# Walking Through Binder Mutations Against an SMI1/KNR4 Family Protein

The target is an SMI1/KNR4 family protein from Nocardiopsis, and the binder is a 65-residue minibinder.

Target sequence: MMATVDDLVLLLFPQGPPPPVGDGPPDLPLPADVRELLTRLGSGFEVDNRFHVTVNENTPKWSRIWWRNLRQVHGSDEVTIMGDAPLRGVPLRGAEGGDYRIVFSDLLFLGSDDNGANLYWETVGDPDQWALLAHSGERWARHEMSTVDYLHGLLSGSFRCPVFTLADWPEADLDVVLST

Starting binder: MRLSPRRRRFFLSQLRSIDKIYSGNGKDIKDLFSNPELFDDLYEVFSVDGGDREEFDEVVDDFLA

This is the structural model for those sequences.
């Protein structure tokens, strides 16, 4: 059963969300559930002073910063990773035998934590079908989930992401602040 | 003008993420700071969020210390 925007908003704000702050979703192609979420909240948000959902007018610029850093580190516009069994079973574009190829310019930055992990969309095809890529150091995890379902699962603890989930996080009570 | 504490913490989290992709691939984040295009990109996002050059230099120096 996939989480809805209402489910996620209830998880983030059990007593109801505060008045919206910020300008809502930026003028970018976005998944419909994310556009609805940002319309409801007015902005992205921060959870437990450590996990950030950051989708705003600066998103393209942050994305390009990440492309450039990844290119510098890998010496190419892409990287192929192996052994991505935790990925939700989507064959990599152009890959055989389970290898996964990440093209850095396909990445659109949407979030991060304070431990050096980033969350991206892989912007291939229809925005409502974009996969999520979590990245920390040399570890990548790909998730074929709606963004709202991923965030709800991660933050409720019902879904474990190998990049973001810790033994002691998330906890039952989330401290959520809207962020502009 | 200086960043809010929240925006400053967010920027630091991005520097930590950059540091981690460099070290995770056997590289040193100081290679970033010797690349003027990447360095200018970082300052640009810092300044759009309301930070000034003095604060940017402080944050970068503290991070590298």
């Amino acid at each position: 059963m996939m989480a809805t925007v209402d489910d996620l908003v209830l998880l983030l704000f059990p007593q109801g969300p505060p008045p919206p702050v910020g300008d809502g979703p930026p003028d970018l192609p976005l998944p419909a559930d994310v556009r609805e979420l940002l319309t409801r909240l007015g902005s992205g948000f921060e959870v437990d002073n450590r996990f950030h959902v950051t989708v705003n007018e600066n998103t393209p610029k942050w994305s390009r910063i990440w492309w450039r850093n990844l290119r510098q580190v890998h010496g190419s516009d892409e990287v192929t990773i192996m052994g991505d069994a935790p990925l939700r079973g989507v064959p990599l574009r152009g890959a055989e035998g389970g290898d996964y190829r990440i093209v850095f310019s396909d990445l659109l930055f949407l979030g991060s934590d304070d431990n050096g992990a980033n969350l991206y969309w892989e912007t291939v095809g229809d925005p409502d079908q974009w996969a999520l890529l979590a990245h920390s150091g040399e570890r990548w995890a790909r998730h074929e989930m709606s963004t709202v379902d991923y965030l709800h699962g991660l933050l409720s603890g019902s879904f474990r992401c190998p990049v973001f989930t810790l033994a002691d996080w998330p906890e039952a009570d989330l401290d959520v602040v809207l962020s502009t | 003008m200086r960043l809010s504490p929240r925006r400053r913490r967010f920027f630091l989290s991005q520097l930590r993420s950059i540091d981690k992709i460099y070290s995770g691939n056997g590289k040193d984040i100081k290679d970033l700071f010797s690349n003027p295009e990447l360095f200018d990109d970082l300052y640009e996002v810092f300044s759009v969020d309301g930070g000034d050059r003095e604060e940017f230099d402080e944050v970068v120096d503290d991070f590298l210390a």

Every structure here is a computed model, and every change in binding reflects how a structure prediction model scored the interface, not a laboratory measurement.

## 1. R9K/R16K/Y22V/V45I

The first mutant combined R9K, R16K and Y22V in helix 1 with V45I in helix 3, and it was predicted to bind worse than the starting design. Tyr22 had hydrogen-bonded to the target's Asn69 and Gln72 and packed against Asn69 and Val73; Val22 kept only a slight contact with Val73. Lys9 held the salt bridge to target Glu46, Lys16 still reached the backbone of Asp114, and Ile45 stayed on Trp62 and Ile65 but left Lys61. Losing the large tyrosine ring may have contributed, though four mutations changed together. The starting design remained the incumbent.

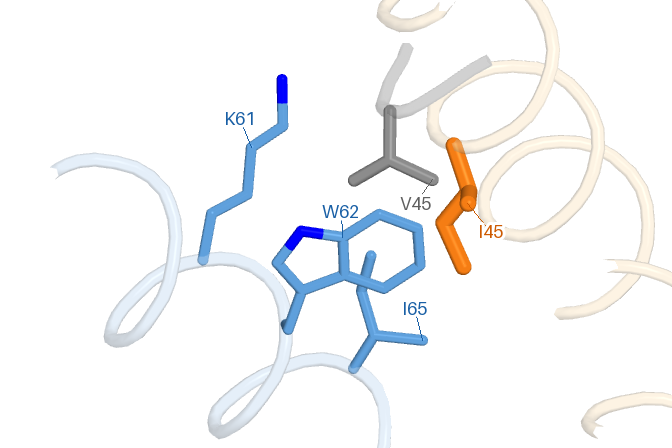
Close-up of V45I with target residues Lys61, Trp62 and Ile65; the old side chain is gray, the new one orange and the target blue. Here and below, any dashes link polar atoms that lie close in one sampled model; the description keeps to bonds found in a majority of the models.

## 2. K20S

This mutant carried one mutation, K20S in helix 1, and it scored about level with the incumbent. Lys20 had hydrogen-bonded to Ser136 and to the backbone of Asn115 while packing on Gly116, all on the target. Ser20 was too short to keep any of that and only grazed Gly137. The lysine's contacts seem to have added little to the predicted binding. The mutation was not carried forward.

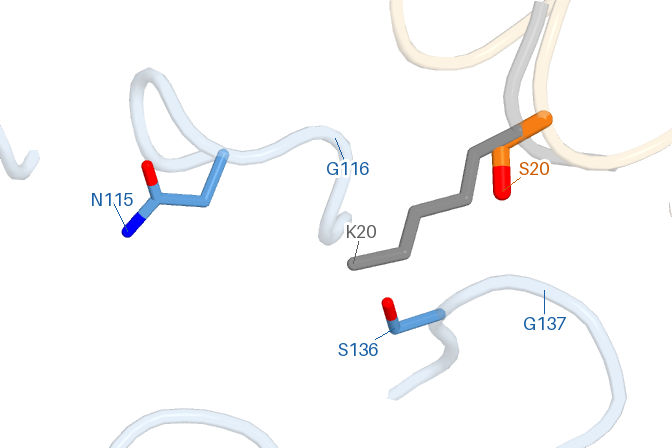
Close-up of K20S with target residues Asn115, Gly116, Ser136 and Gly137.

## 3. R7K/I18H/I21L/L32F

Three mutations in helix 1, R7K, I18H and I21L, were joined by L32F in helix 2, and the set was computed to be favorable. His18 kept the packing on the target's Trp66 and Asn69 and added a hydrogen bond to Asn69. Leu21 still covered Trp66, Asn69, Leu70 and Val73, though it lost His135. Phe32 packed on Asn69, where Leu32 had made only slight contact; its larger surface may have helped. Lys7, by contrast, lost Arg7's hydrogen bond to the backbone of Thr180. The contributions cannot be separated, but all four mutations entered the new incumbent.

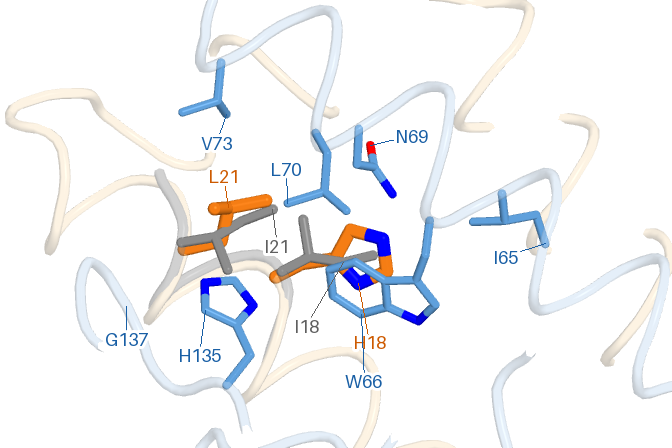
Close-up of I21L and I18H with target residues Ile65, Trp66, Asn69, Leu70, Val73, His135 and Gly137.

## 4. N25V

N25V, near the end of helix 1, left the predicted binding about the same. Asn25 and Val25 both packed on the target's Val73, which fits the lack of a clear change. Elsewhere, Ser13 and Gln14 lost hydrogen bonds to target Ser112 and Asn118, while Arg6 gained a salt bridge with Glu46. The incumbent kept Asn25.

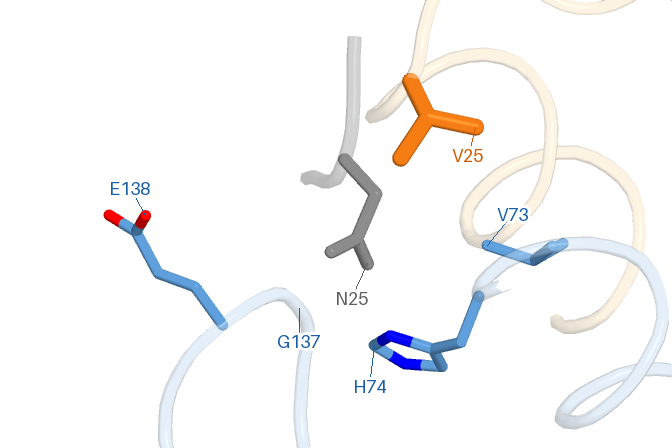
Close-up of N25V with target residues Val73, His74, Gly137 and Glu138.

## 5. S13E/N25P/D41T/L42I

This mutant paired S13E and N25P in helix 1 with D41T and L42I in helix 3, and it was predicted to bind far worse. Glu13 traded a hydrogen bond to target Ser112 for one to His52, and its negative charge lay near Asp114, also negative. Pro25 lost the packing on Val73. Thr41 replaced a salt bridge to Arg68 with a hydrogen bond, and Ile42 moved from Trp62 to Ile65. Proline generally fits poorly inside a helix, a likely contributor, but the damage cannot be assigned to one mutation. None was kept.

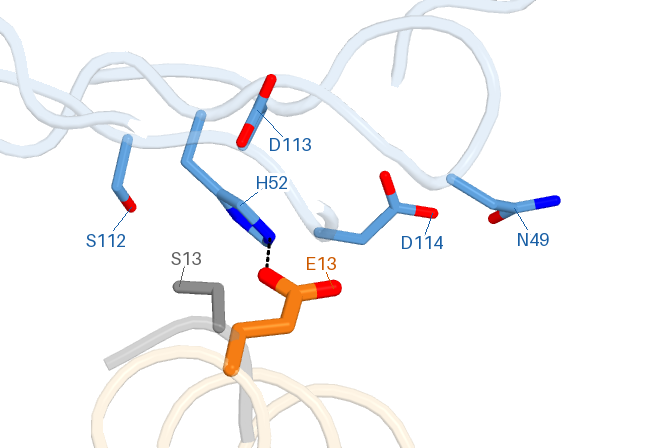
Close-up of S13E with target residues Asn49, His52, Ser112, Asp113 and Asp114.

## 6. R6L

R6L, at the start of helix 1, was computed to be favorable on its own. Arg6 had packed on the target's Glu46 and Val177 and hydrogen-bonded to the backbone of Leu178. Leu6 gave up that bond but kept the packing and extended it to Ser179. A nonpolar side chain probably suits the surface beside Val177 better. Lys7 also regained a hydrogen bond to the backbone of Thr180. Leu6 joined the incumbent.

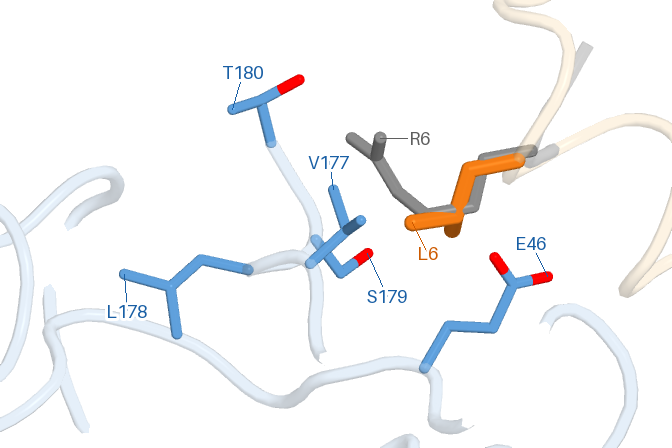
Close-up of R6L with target residues Glu46, Val177, Leu178, Ser179 and Thr180.

## 7. H18N/L21V

Two helix 1 mutations, H18N and L21V, gave a mutant that scored below the incumbent. Asn18 preserved both the packing on target Trp66 and the hydrogen bond to Asn69. Val21 kept Trp66 and Val73 and touched His135, but lost Asn69 and Leu70. The shorter valine may fill this nonpolar patch less well, although the asparagine could also have mattered. His18 and Leu21 stayed.

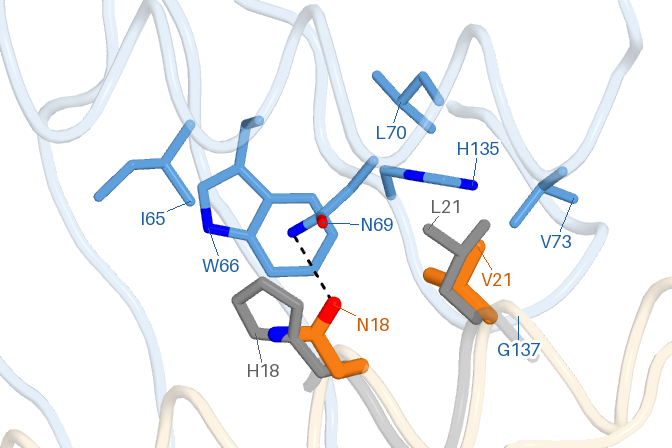
Close-up of L21V and H18N with target residues Ile65, Trp66, Asn69, Leu70, Val73, His135 and Gly137.

## 8. S17L

S17L, in the middle of helix 1, was predicted to bind worse. Ser17 had packed on the target's Trp66 and Gly116 and hydrogen-bonded to Asn118. Leu17 retained the packing but not the bond, since its side chain has no polar group to offer. That loss is a plausible reason for the result, though Ser13 and Lys7 also dropped hydrogen bonds nearby. The incumbent kept Ser17.

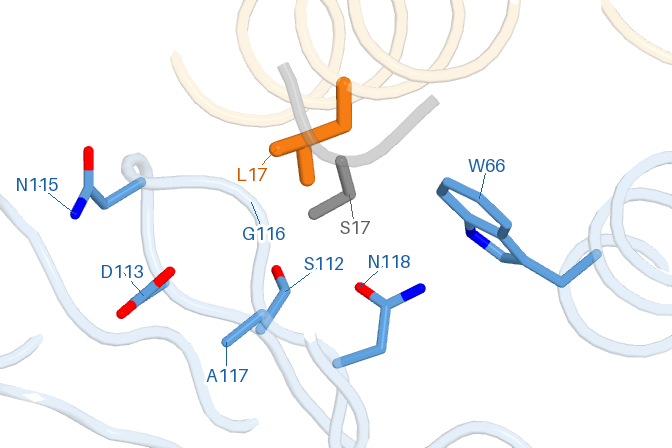
Close-up of S17L with target residues Trp66, Ser112, Asp113, Asn115, Gly116, Ala117 and Asn118.

## 9. L6M/E37K/L38K/V48I

This mutant brought together L6M in helix 1 and E37K, L38K and V48I in helix 3, and it was computed to be unfavorable. Met6 touched the same target residues as Leu6. Glu37 had formed a salt bridge with Arg68, whereas Lys37 made no steady contact; placing a positive charge near that arginine may have hurt. Lys38 exchanged packing on Arg68 for a hydrogen bond to Gln72, and Ile48 sat more loosely than Val48 had against Asn58. With four mutations combined, the cause stays open, and none was kept.

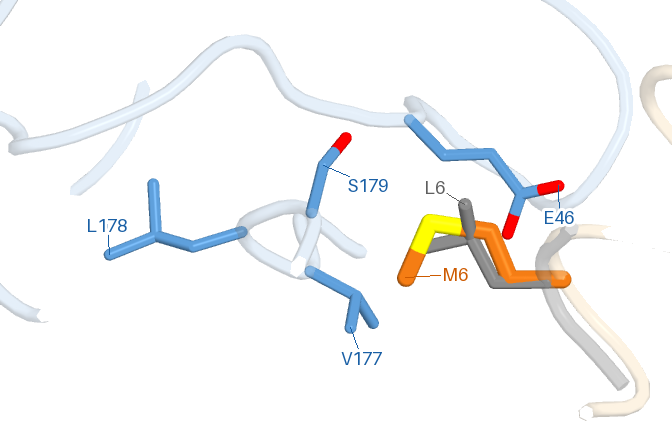
Close-up of L6M with target residues Glu46, Val177, Leu178 and Ser179.

## 10. L6I/Q14A/E37D/D41Y

Here L6I and Q14A in helix 1 were combined with E37D and D41Y in helix 3, and the result scored below the incumbent. Ile6 kept Leu6's contacts. Gln14 had hydrogen-bonded to the target's Trp66, Ser112 and Asn118, but Ala14 only packed on Trp62. Asp37 no longer reached Arg68. Tyr41 lost salt bridges to Lys61 and Arg68, finding packing and hydrogen bonds around Lys61 and Arg64 instead. The loss of charge pairing may have contributed, but no single mutation can be blamed. The incumbent was unchanged.

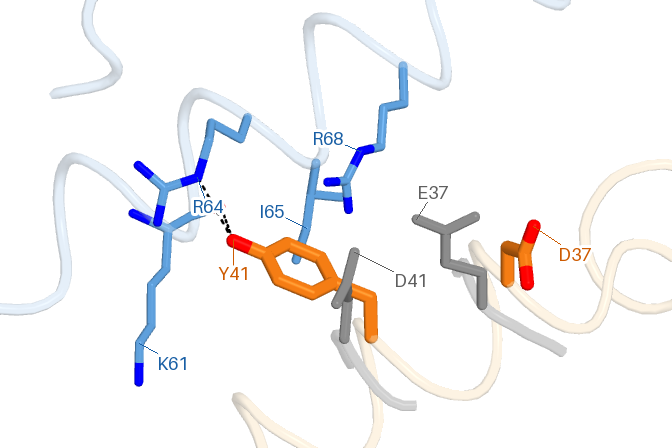
Close-up of D41Y and E37D with target residues Lys61, Arg64, Ile65 and Arg68.

## 11. R9K

R9K, tested alone in helix 1, was predicted to bind worse. Its own contacts do not explain why: like Arg9, Lys9 made a salt bridge with target Glu46, and it hydrogen-bonded to and packed on Asn49. The visible losses lay further along the helix, where Ser13 and Gln14 gave up hydrogen bonds to Ser112 and Asn118. Arg9 remained.

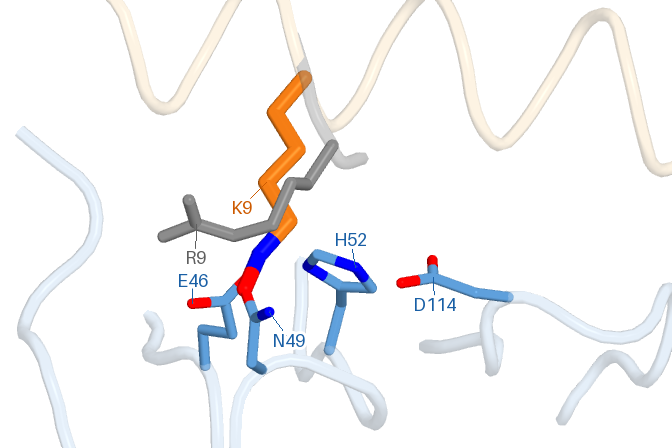
Close-up of R9K with target residues Glu46, Asn49, His52 and Asp114.

## 12. R9Y/S13D/R16L/E44D

R9Y, S13D and R16L in helix 1, together with E44D in helix 3, produced a mutant predicted to bind far worse. In the incumbent, Arg9 and Glu44 made salt bridges with the target's Glu46 and Lys61, Ser13 hydrogen-bonded to Ser112, and Arg16 made only slight contact. The model did not place the mutant reliably against the target, so its new contacts cannot be read. Removing Arg9's positive charge opposite Glu46 may have played a part, but the mutations were not separated. All four were dropped.

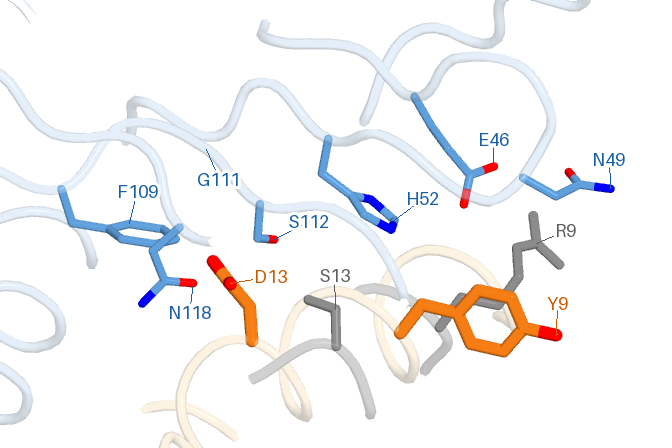
Close-up of R9Y and S13D, with the variant laid onto the earlier design's pose, near target residues Glu46, Asn49, His52, Phe109, Gly111, Ser112 and Asn118.

## 13. Y22F

Y22F, in helix 1, made no clear difference to the score. Tyr22 had packed on the target's Val73 and hydrogen-bonded to Gln72; Phe22 kept the packing and lost the bond. The aromatic ring therefore seems to matter more here than the hydroxyl. Tyr22 stayed in the incumbent.

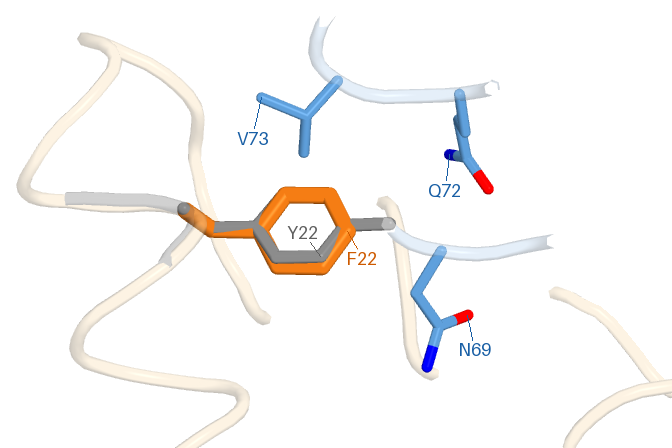
Close-up of Y22F with target residues Asn69, Gln72 and Val73.

## 14. H18M/L38V

H18M in helix 1 and L38V in helix 3 formed a pair computed to be favorable. Met18 kept the packing on the target's Trp66 but lost His18's hydrogen bond to Asn69. Val38 only skimmed Arg68, while Phe32 gained packing on that residue and Leu42 on Ile65. Flexible, nonpolar methionine may suit the tryptophan surface, though the pair was not split. Both mutations entered the incumbent.

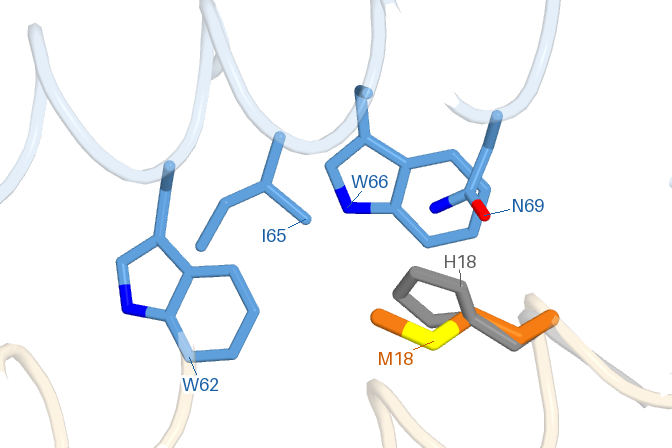
Close-up of H18M with target residues Trp62, Ile65, Trp66 and Asn69.

## 15. R9S

R9S, in helix 1, scored about level with the incumbent. Arg9's salt bridge with target Glu46 and its contacts with Asn49 disappeared, but Ser9 hydrogen-bonded to Glu46 and His52. Those new polar contacts may have offset the loss. Arg9 was retained.

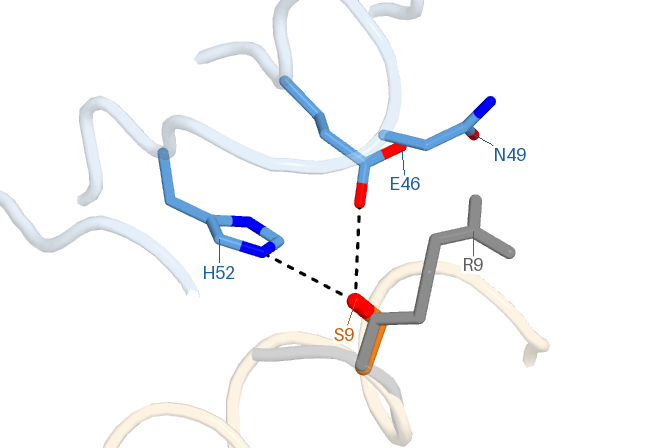
Close-up of R9S with target residues Glu46, Asn49 and His52.

## The final design

The last incumbent carried R6L/R7K/I18M/I21L/L32F/L38V and scored far above the starting design.

Final binder: MRLSPLKRRFFLSQLRSMDKLYSGNGKDIKDFFSNPEVFDDLYEVFSVDGGDREEFDEVVDDFLA

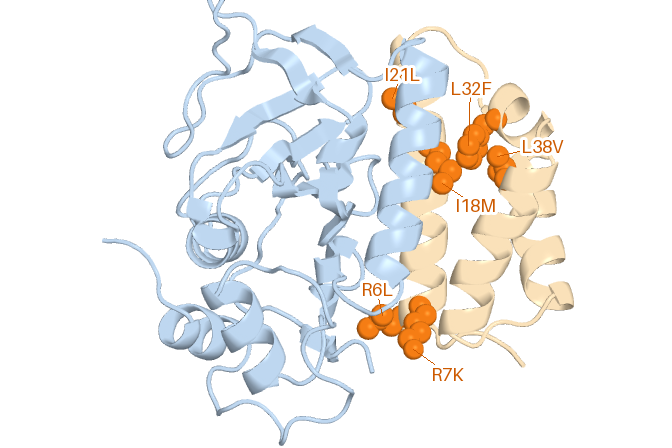
The whole final complex, with the target pale blue, the binder pale orange and the side chains that differ from the start shown as orange spheres.

## What this target wants from a binder

The predictions favor a helix 1 with a nonpolar face. Leucine at position 6 suits the surface by Val177, the clearest gain because it was tested alone. Leucine at 21 and methionine at 18 look suitable against Trp66 and its neighbors, though both were tested only in combinations. Position 22 tolerates phenylalanine in place of tyrosine, so an aromatic ring appears sufficient.

Position 17 favors a small polar serine that can reach Asn118; leucine there was unfavorable by itself. Position 9 is subtler: arginine and serine scored alike, while lysine scored worse despite keeping its contacts, so a salt bridge to Glu46 is no guarantee. Positions 20 and 25 have some freedom, since serine and valine, respectively, changed little.

In helix 3, acidic residues at 37, 41 and 44 pair with Arg68 and Lys61. Keeping them is prudent, but their replacements were tested only in groups. The same doubt covers the warnings against acidic residues at 13, proline at 25 and alanine at 14.